Substitutions in a nanobody against a DUF4488 domain-containing protein

The target was a DUF4488 domain-containing protein from a Flavobacteriales bacterium.

Target sequence: MKRLIFFLTVSVIMTQCANTEKNKKIESFSGWWIYGQGEHIFKEEKSLNEFQIVFLEEENDIELLYLSITEMEYFPMECIMKGYIDNNILKVIDFEITYIQGCGQELE

Starting nanobody, numbered sequentially along the chain: QVQLQESGGGLVQAGGSLRLSCAGSGRTDSINLMAWFRQAPGKEREFVSSIFFENDYTVYRDSVKGRFTIARDNAANAVYLQMNSLKPEDTAVYYCAANLKGKLRLYWGQGTQVTVSS

Structure prediction before any mutation:
Amino acid sequence: MKRLIFFLTVSVIMTQCANTEKNKKIESFSGWWIYGQGEHIFKEEKSLNEFQIVFLEEENDIELLYLSITEMEYFPMECIMKGYIDNNILKVIDFEITYIQGCGQELE
Amino acid sequence: QVQLQESGGGLVQAGGSLRLSCAGSGRTDSINLMAWFRQAPGKEREFVSSIFFENDYTVYRDSVKGRFTIARDNAANAVYLQMNSLKPEDTAVYYCAANLKGKLRLYWGQGTQVTVSS
């Protein structure tokens, strides 16, 4: 009886550890970052789905960073976001600009 | 991290010119862009101009386009803002800012006062 209980306990512990580690894979997502009226939205290029963005590193003035790139609210910034999707939210640790938004200049 | 130091502010008459400089130190090899913002008393800080270090692409707010020029200094870790045809409404504290690759934030200088008298 004591030996049977020991085996069951070990089996449960190992299962829980394995399941916890599978949910934290960082991926790259291509799409558009759109900011306006206090909202950060990412539209993913492949799926055309829209996600709320949560920035995992707490940063001051992220809105001013956006404006230094796009000049104005709601101007789509083409970028690659690094992070993961959890409950339909894109949780972001990094980004890379892929185009500079401008009138006709981004195609040259 | 990166530290930024502005210089070149002062008092100038309307129609005059000033050149602001911003020197970076620290982790300057990772700079993605540098930008100028300004803040007048009782107003929110507003974007003025930026330059991207990868391709030297520049962005300007409409009200300064054609009057202000942002460019990189010879040091590559520094930028300047040439301000021509200055107007009283350009009066503000001007702040240099930088974004580092892999960081979702701006790093700020201390600011330099620009005063344009009529």

All structures and binding outcomes here were computed rather than measured.

With Y57F made in the starting binder, recognition of the target was predicted to continue essentially unaltered. This CDR2 tyrosine had rested against target Ile100, and phenylalanine kept that contact while adding target Gln105. The hydroxyl seemed dispensable, but the starting design remained the running best.

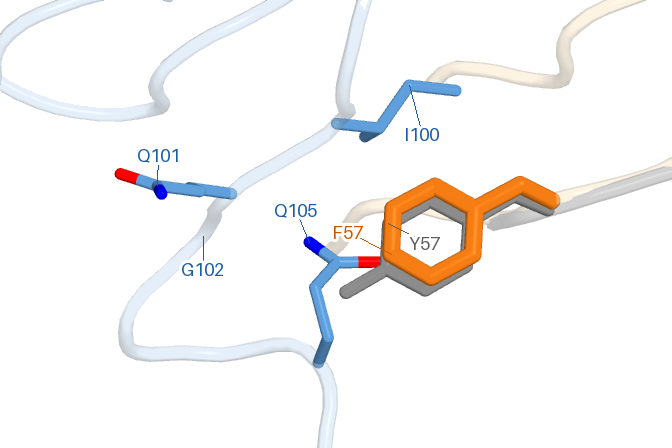
Y57F near target Ile100, Gln101, Gly102 and Gln105, with the old side chain gray, the new one orange and target residues blue. The close-ups each come from a single predicted structure, whose polar contacts are dashed; the text follows the consensus of the predictions, so the two can differ.

G102N on the binder: predicted binding flat against the running best. Glycine at this CDR3 position only grazed target Asp94, and asparagine did no more. Gly102 stayed.

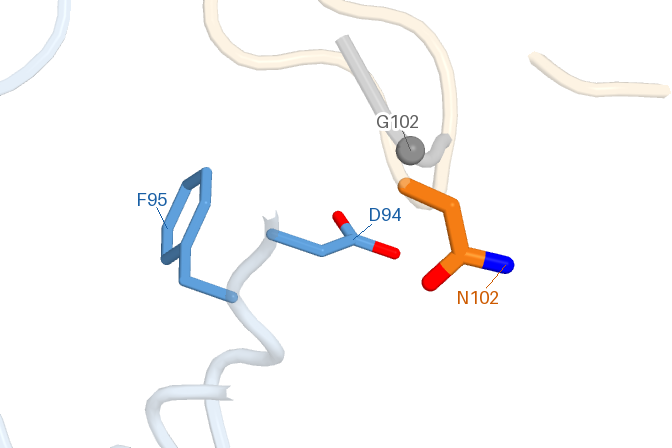
G102N beside target Asp94 and Phe95.

Modelled binding, given L33Y, dropped sharply. Binder Leu33, in CDR1, had lain against target Ile69 in a helix, whereas the tyrosine candidate could not be docked with confidence. The larger, more polar ring may have fitted poorly there, and leucine was retained.

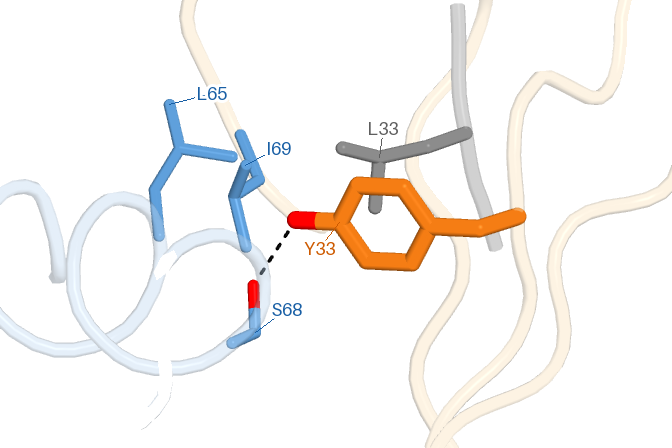
L33Y with target Leu65, Ser68 and Ile69.

In the prediction, N99L left the binder holding the target far less tightly. Binder Asn99, in CDR3, had touched target Leu65. Leucine might seem a natural partner for it, but no reliable complex emerged, so contacts could not explain the loss. The substitution was dropped.

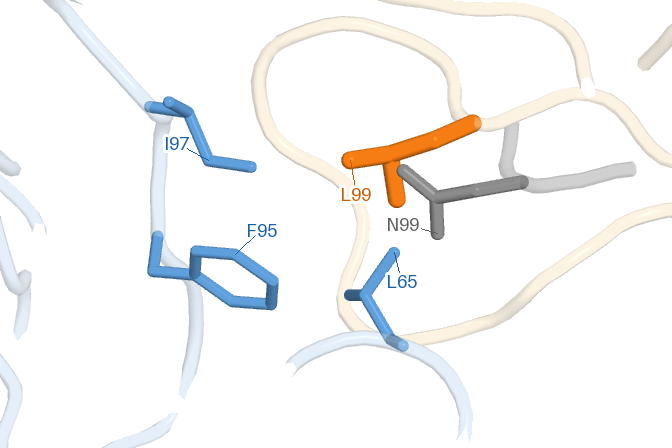
N99L near target Leu65, Phe95 and Ile97.

N99I greatly impaired predicted binding. The binder's placement became uncertain, leaving nothing to compare with asparagine's contact to target Leu65. Hydrophobicity alone appeared insufficient here, and the running best was unchanged.

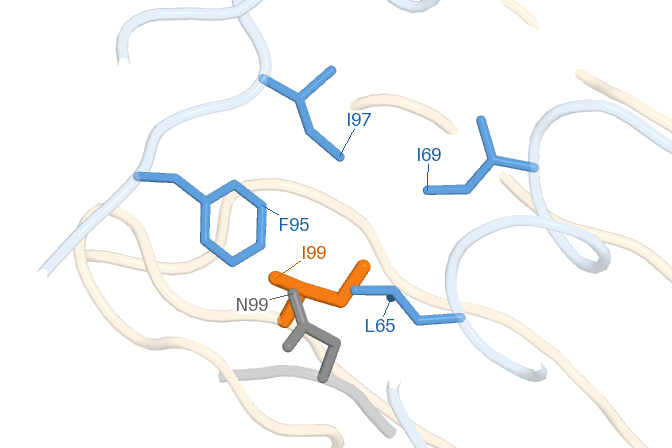
N99I among target Leu65, Ile69, Phe95 and Ile97.

Once the binder acquired N99W, the complex was predicted to be more stable. Where asparagine had reached only target Leu65, tryptophan also met Ile69, Phe95 and Ile97. Its broad, flat indole probably bridged the hydrophobic residues of the target's helix and strand in a way the smaller, branched leucine and isoleucine could not. This candidate became the running best.

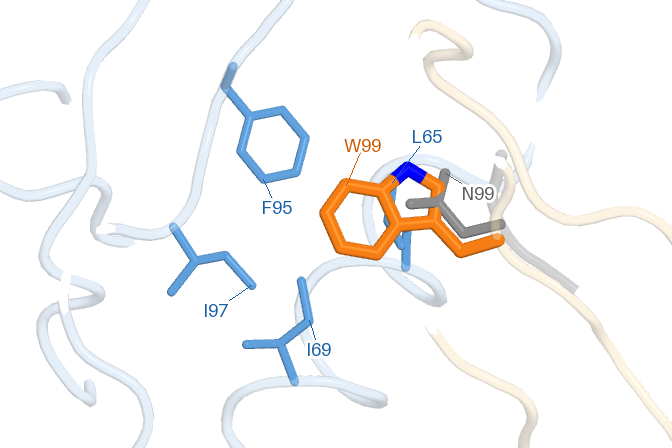
N99W with target Leu65, Ile69, Phe95 and Ile97.

With L104H added, recognition was predicted to deteriorate. Binder Leu104, in CDR3, had contacted target Phe55, Glu58, Ile93, Asp94 and Phe95, of which histidine kept only Phe95. Binder Trp99 also lost its hold on that residue. The polar imidazole likely suited this largely nonpolar site poorly, and Leu104 stayed.

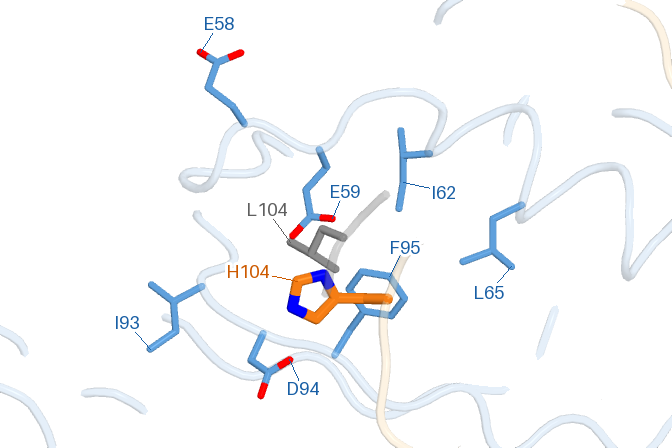
L104H near target Glu58, Glu59, Ile62, Leu65, Ile93, Asp94 and Phe95.

L33T on the binder: predicted binding far down against the running best. Leu33 by then sat against target Ser68, and with threonine there was no trustworthy model of the complex. Since both a larger and a smaller polar residue had fared badly, leucine's size and nonpolar character may both have mattered. It was kept.

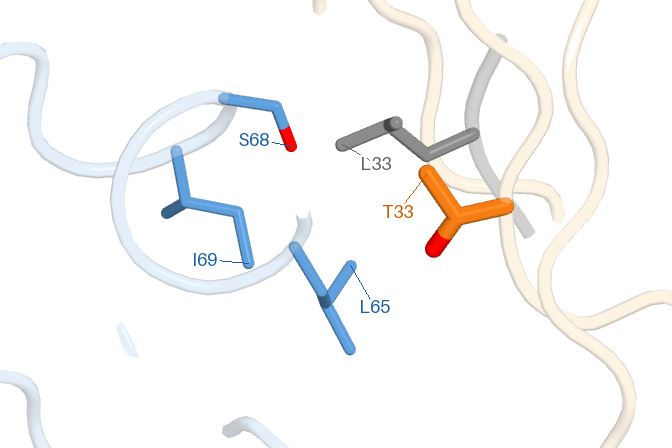
L33T beside target Leu65, Ser68 and Ile69.

Computed binding, given G102R, rose. Glycine had scarcely reached target Asp94, whereas arginine lay against it and formed salt bridges with both Asp94 and Glu96. A long, positively charged side chain plausibly complemented this acidic pair in a way neutral asparagine had not. Binder Leu104 also picked up target Glu57 and Ile62. The running best now carried N99W/G102R.

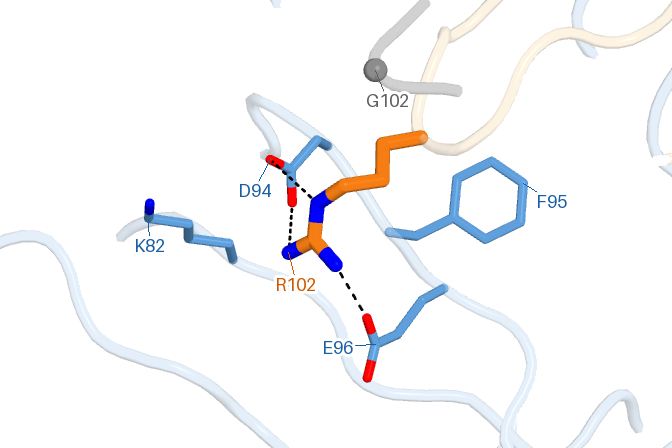
G102R with target Lys82, Asp94, Phe95 and Glu96.

In the model, R102V left the binder holding the target much less tightly, and no dependable binding arrangement was found. Valine could not replace arginine's salt bridges to target Asp94 and Glu96. Glycine had managed without them, so branching close to the loop backbone may have been a further problem. Arg102 stayed.

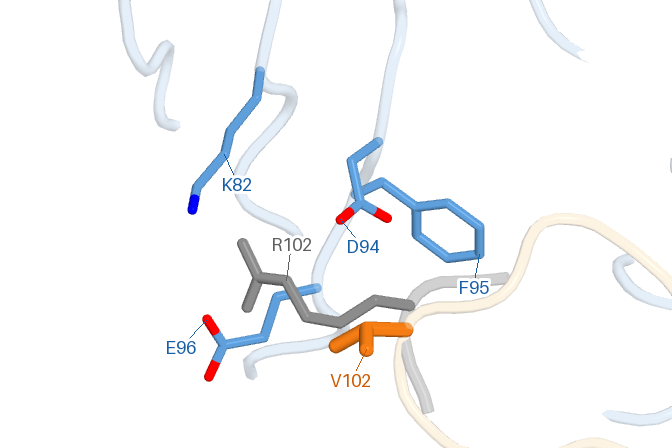
R102V near target Lys82, Asp94, Phe95 and Glu96.

R102H impaired predicted binding. Histidine made a hydrogen bond to target Asp94 in place of arginine's two salt bridges, and binder Trp108 stopped packing against target Asp61. Shorter and mostly uncharged, histidine was probably a weak partner for the acidic pair. It was not adopted.

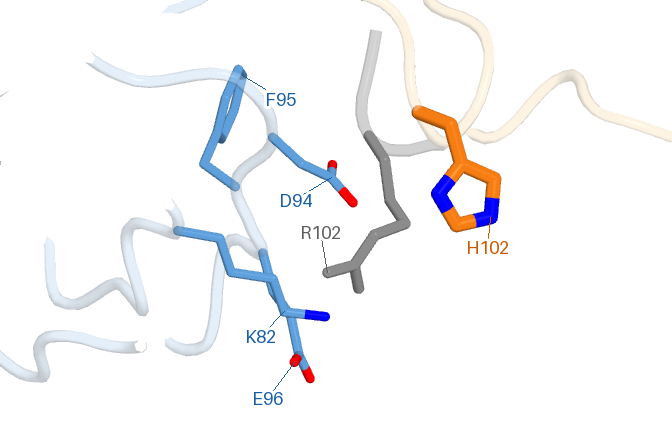
R102H beside target Lys82, Asp94, Phe95 and Glu96.

When the binder acquired R102A, the modelled complex was less stable. Alanine only brushed target Asp94 and made neither salt bridge, while binder Leu33 and Leu104 lost target Ile69 and Ile62, respectively. This again pointed to the value of charge and reach, and arginine was retained.

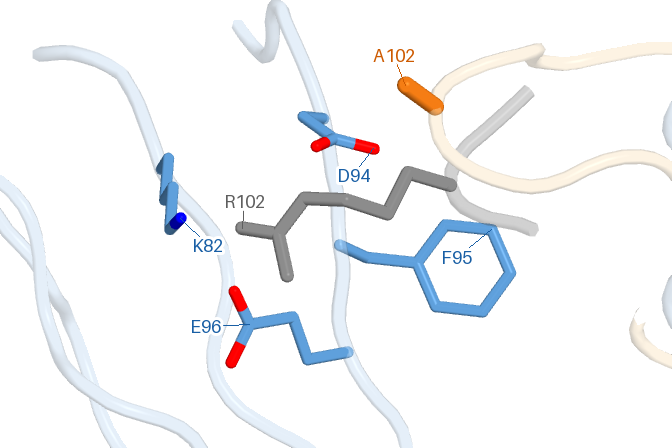
R102A with target Lys82, Asp94, Phe95 and Glu96.

With L104F made, recognition of the target was predicted to improve. Phenylalanine kept leucine's contacts with target Phe55, Ile62, Val92, Ile93, Asp94 and Phe95, gave up Glu57, and added Trp33, Met81 and a backbone-to-backbone hydrogen bond with Asn60. A larger nonpolar ring probably filled this hydrophobic pocket better than leucine, without histidine's polarity. Although binder Leu33 and Trp99 lost touch with target Ile69, N99W/G102R/L104F became the running best.

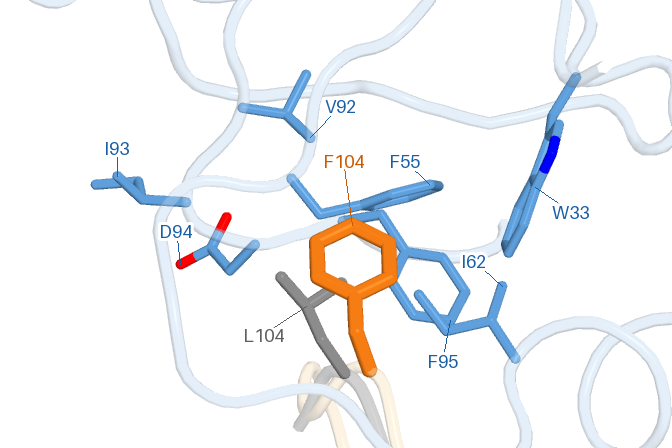
L104F among target Trp33, Phe55, Ile62, Val92, Ile93, Asp94 and Phe95.

L106F on the binder: predicted binding steeply down against the running best. Leu106, in CDR3, had packed against target Leu64 and Leu65 and shared a backbone hydrogen bond with Asn60. Phenylalanine kept both leucines but contacted and hydrogen-bonded to Asp61 instead of Asn60, and the binder shifted on the target. Binder Leu33 and Phe37 lost target Ser68, and binder Phe47 lost target Glu71. Despite some new contacts elsewhere, the ring seemed too bulky to preserve the fit along the helix, so Leu106 stayed.

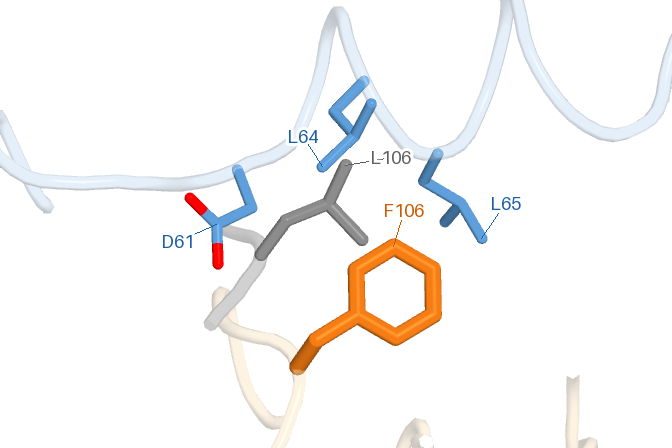
L106F against target Asp61, Leu64 and Leu65.

Predicted binding, given R105K, stayed about level. In CDR3, lysine preserved arginine's salt bridge to target Glu58 and its contact with Asn60, and also touched Glu59. Either positive side chain appeared to serve this acidic loop, and the running best kept Arg105.

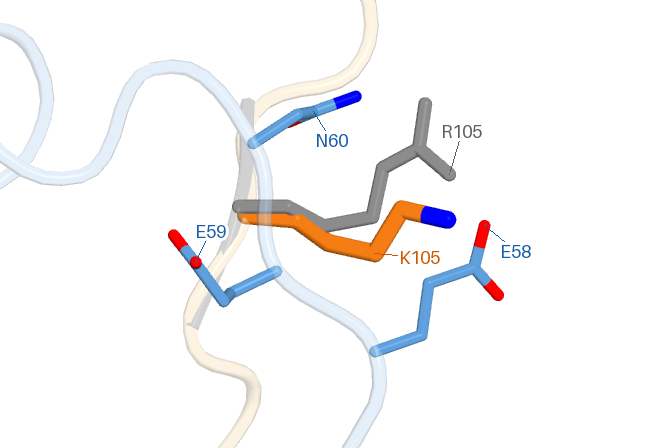
R105K near target Glu58, Glu59 and Asn60.

By the prediction, R102K left the binder holding the target about as tightly. Lysine packed against target Asp94 and Glu96 but formed a salt bridge only with Glu96, and it came near the like-charged target Lys82. A long cation seemed to matter more than the exact pairing. Arg102 was not replaced.

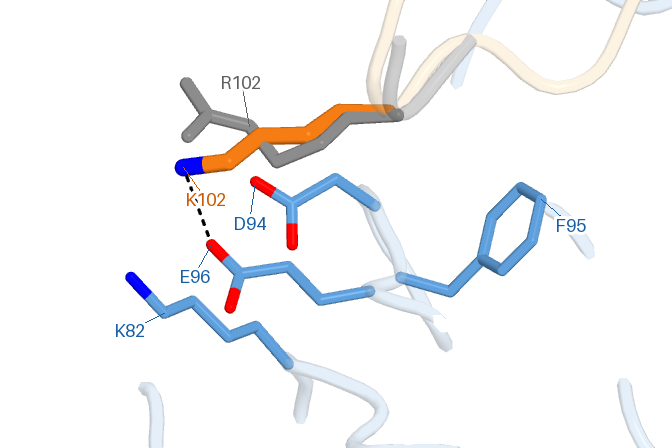
R102K with target Lys82, Asp94, Phe95 and Glu96.

S50G severely impaired computed binding. Binder Ser50, in CDR2, had hydrogen-bonded to the backbone of target Ser68, whereas glycine made no lasting contact. Binder Leu33 also lost target Ser68, and binder Phe52 lost target Ile97. The small hydroxyl probably helped seat its neighbours, and serine was kept.

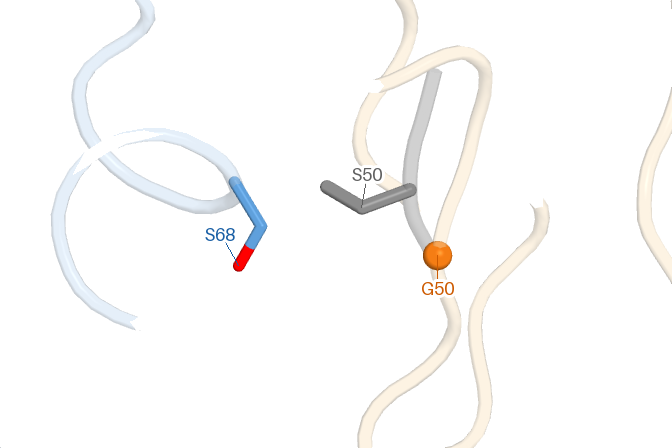
S50G beside target Ser68.

After the binder acquired F52Y, the complex was predicted to be about as stable as before. Phe52, in CDR2, had contacted target Ile69, Ile97 and Ile100, and tyrosine kept the latter two. The hydroxyl offered no evident advantage on this nonpolar patch, so phenylalanine stayed.

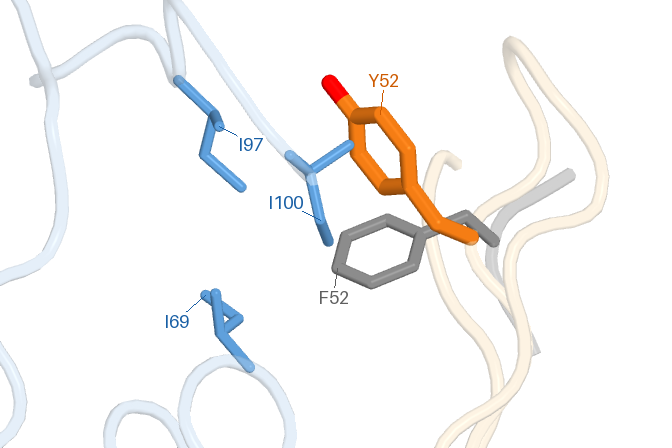
F52Y with target Ile69, Ile97 and Ile100.

The best design overall carried N99W/G102R/L104F. It was predicted to bind far better than the starting nanobody, with a confidently modelled interface.

Final sequence: QVQLQESGGGLVQAGGSLRLSCAGSGRTDSINLMAWFRQAPGKEREFVSSIFFENDYTVYRDSVKGRFTIARDNAANAVYLQMNSLKPEDTAVYYCAAWLKRKFRLYWGQGTQVTVSS

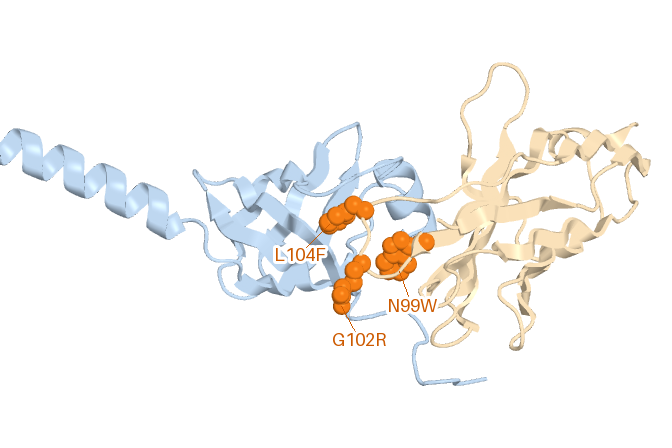
The final complex, with the target pale blue, the binder pale orange and the side chains that differ from the start as orange spheres.

For this target, the predictions favored two large aromatic side chains in the binder's CDR3: Trp99 across target Leu65, Phe95 and Ile97, and Phe104 in the pocket that includes target Trp33, Phe55, Ile62, Met81 and Val92. They also favored arginine or lysine at binder 102, facing target Asp94 and Glu96, and accepted either at 105, facing target Glu58.

Along the target helix, the models preferred the binder's original Leu33, Ser50 and Leu106, supported by framework Phe37, Phe47 and Trp108. Binder positions 52 and 57, near target Ile100, accepted either phenylalanine or tyrosine. The predictions argued against leucine or isoleucine at binder 99, short or uncharged residues at 102 (especially valine), histidine at 104, tyrosine or threonine at 33, phenylalanine at 106, and glycine at 50.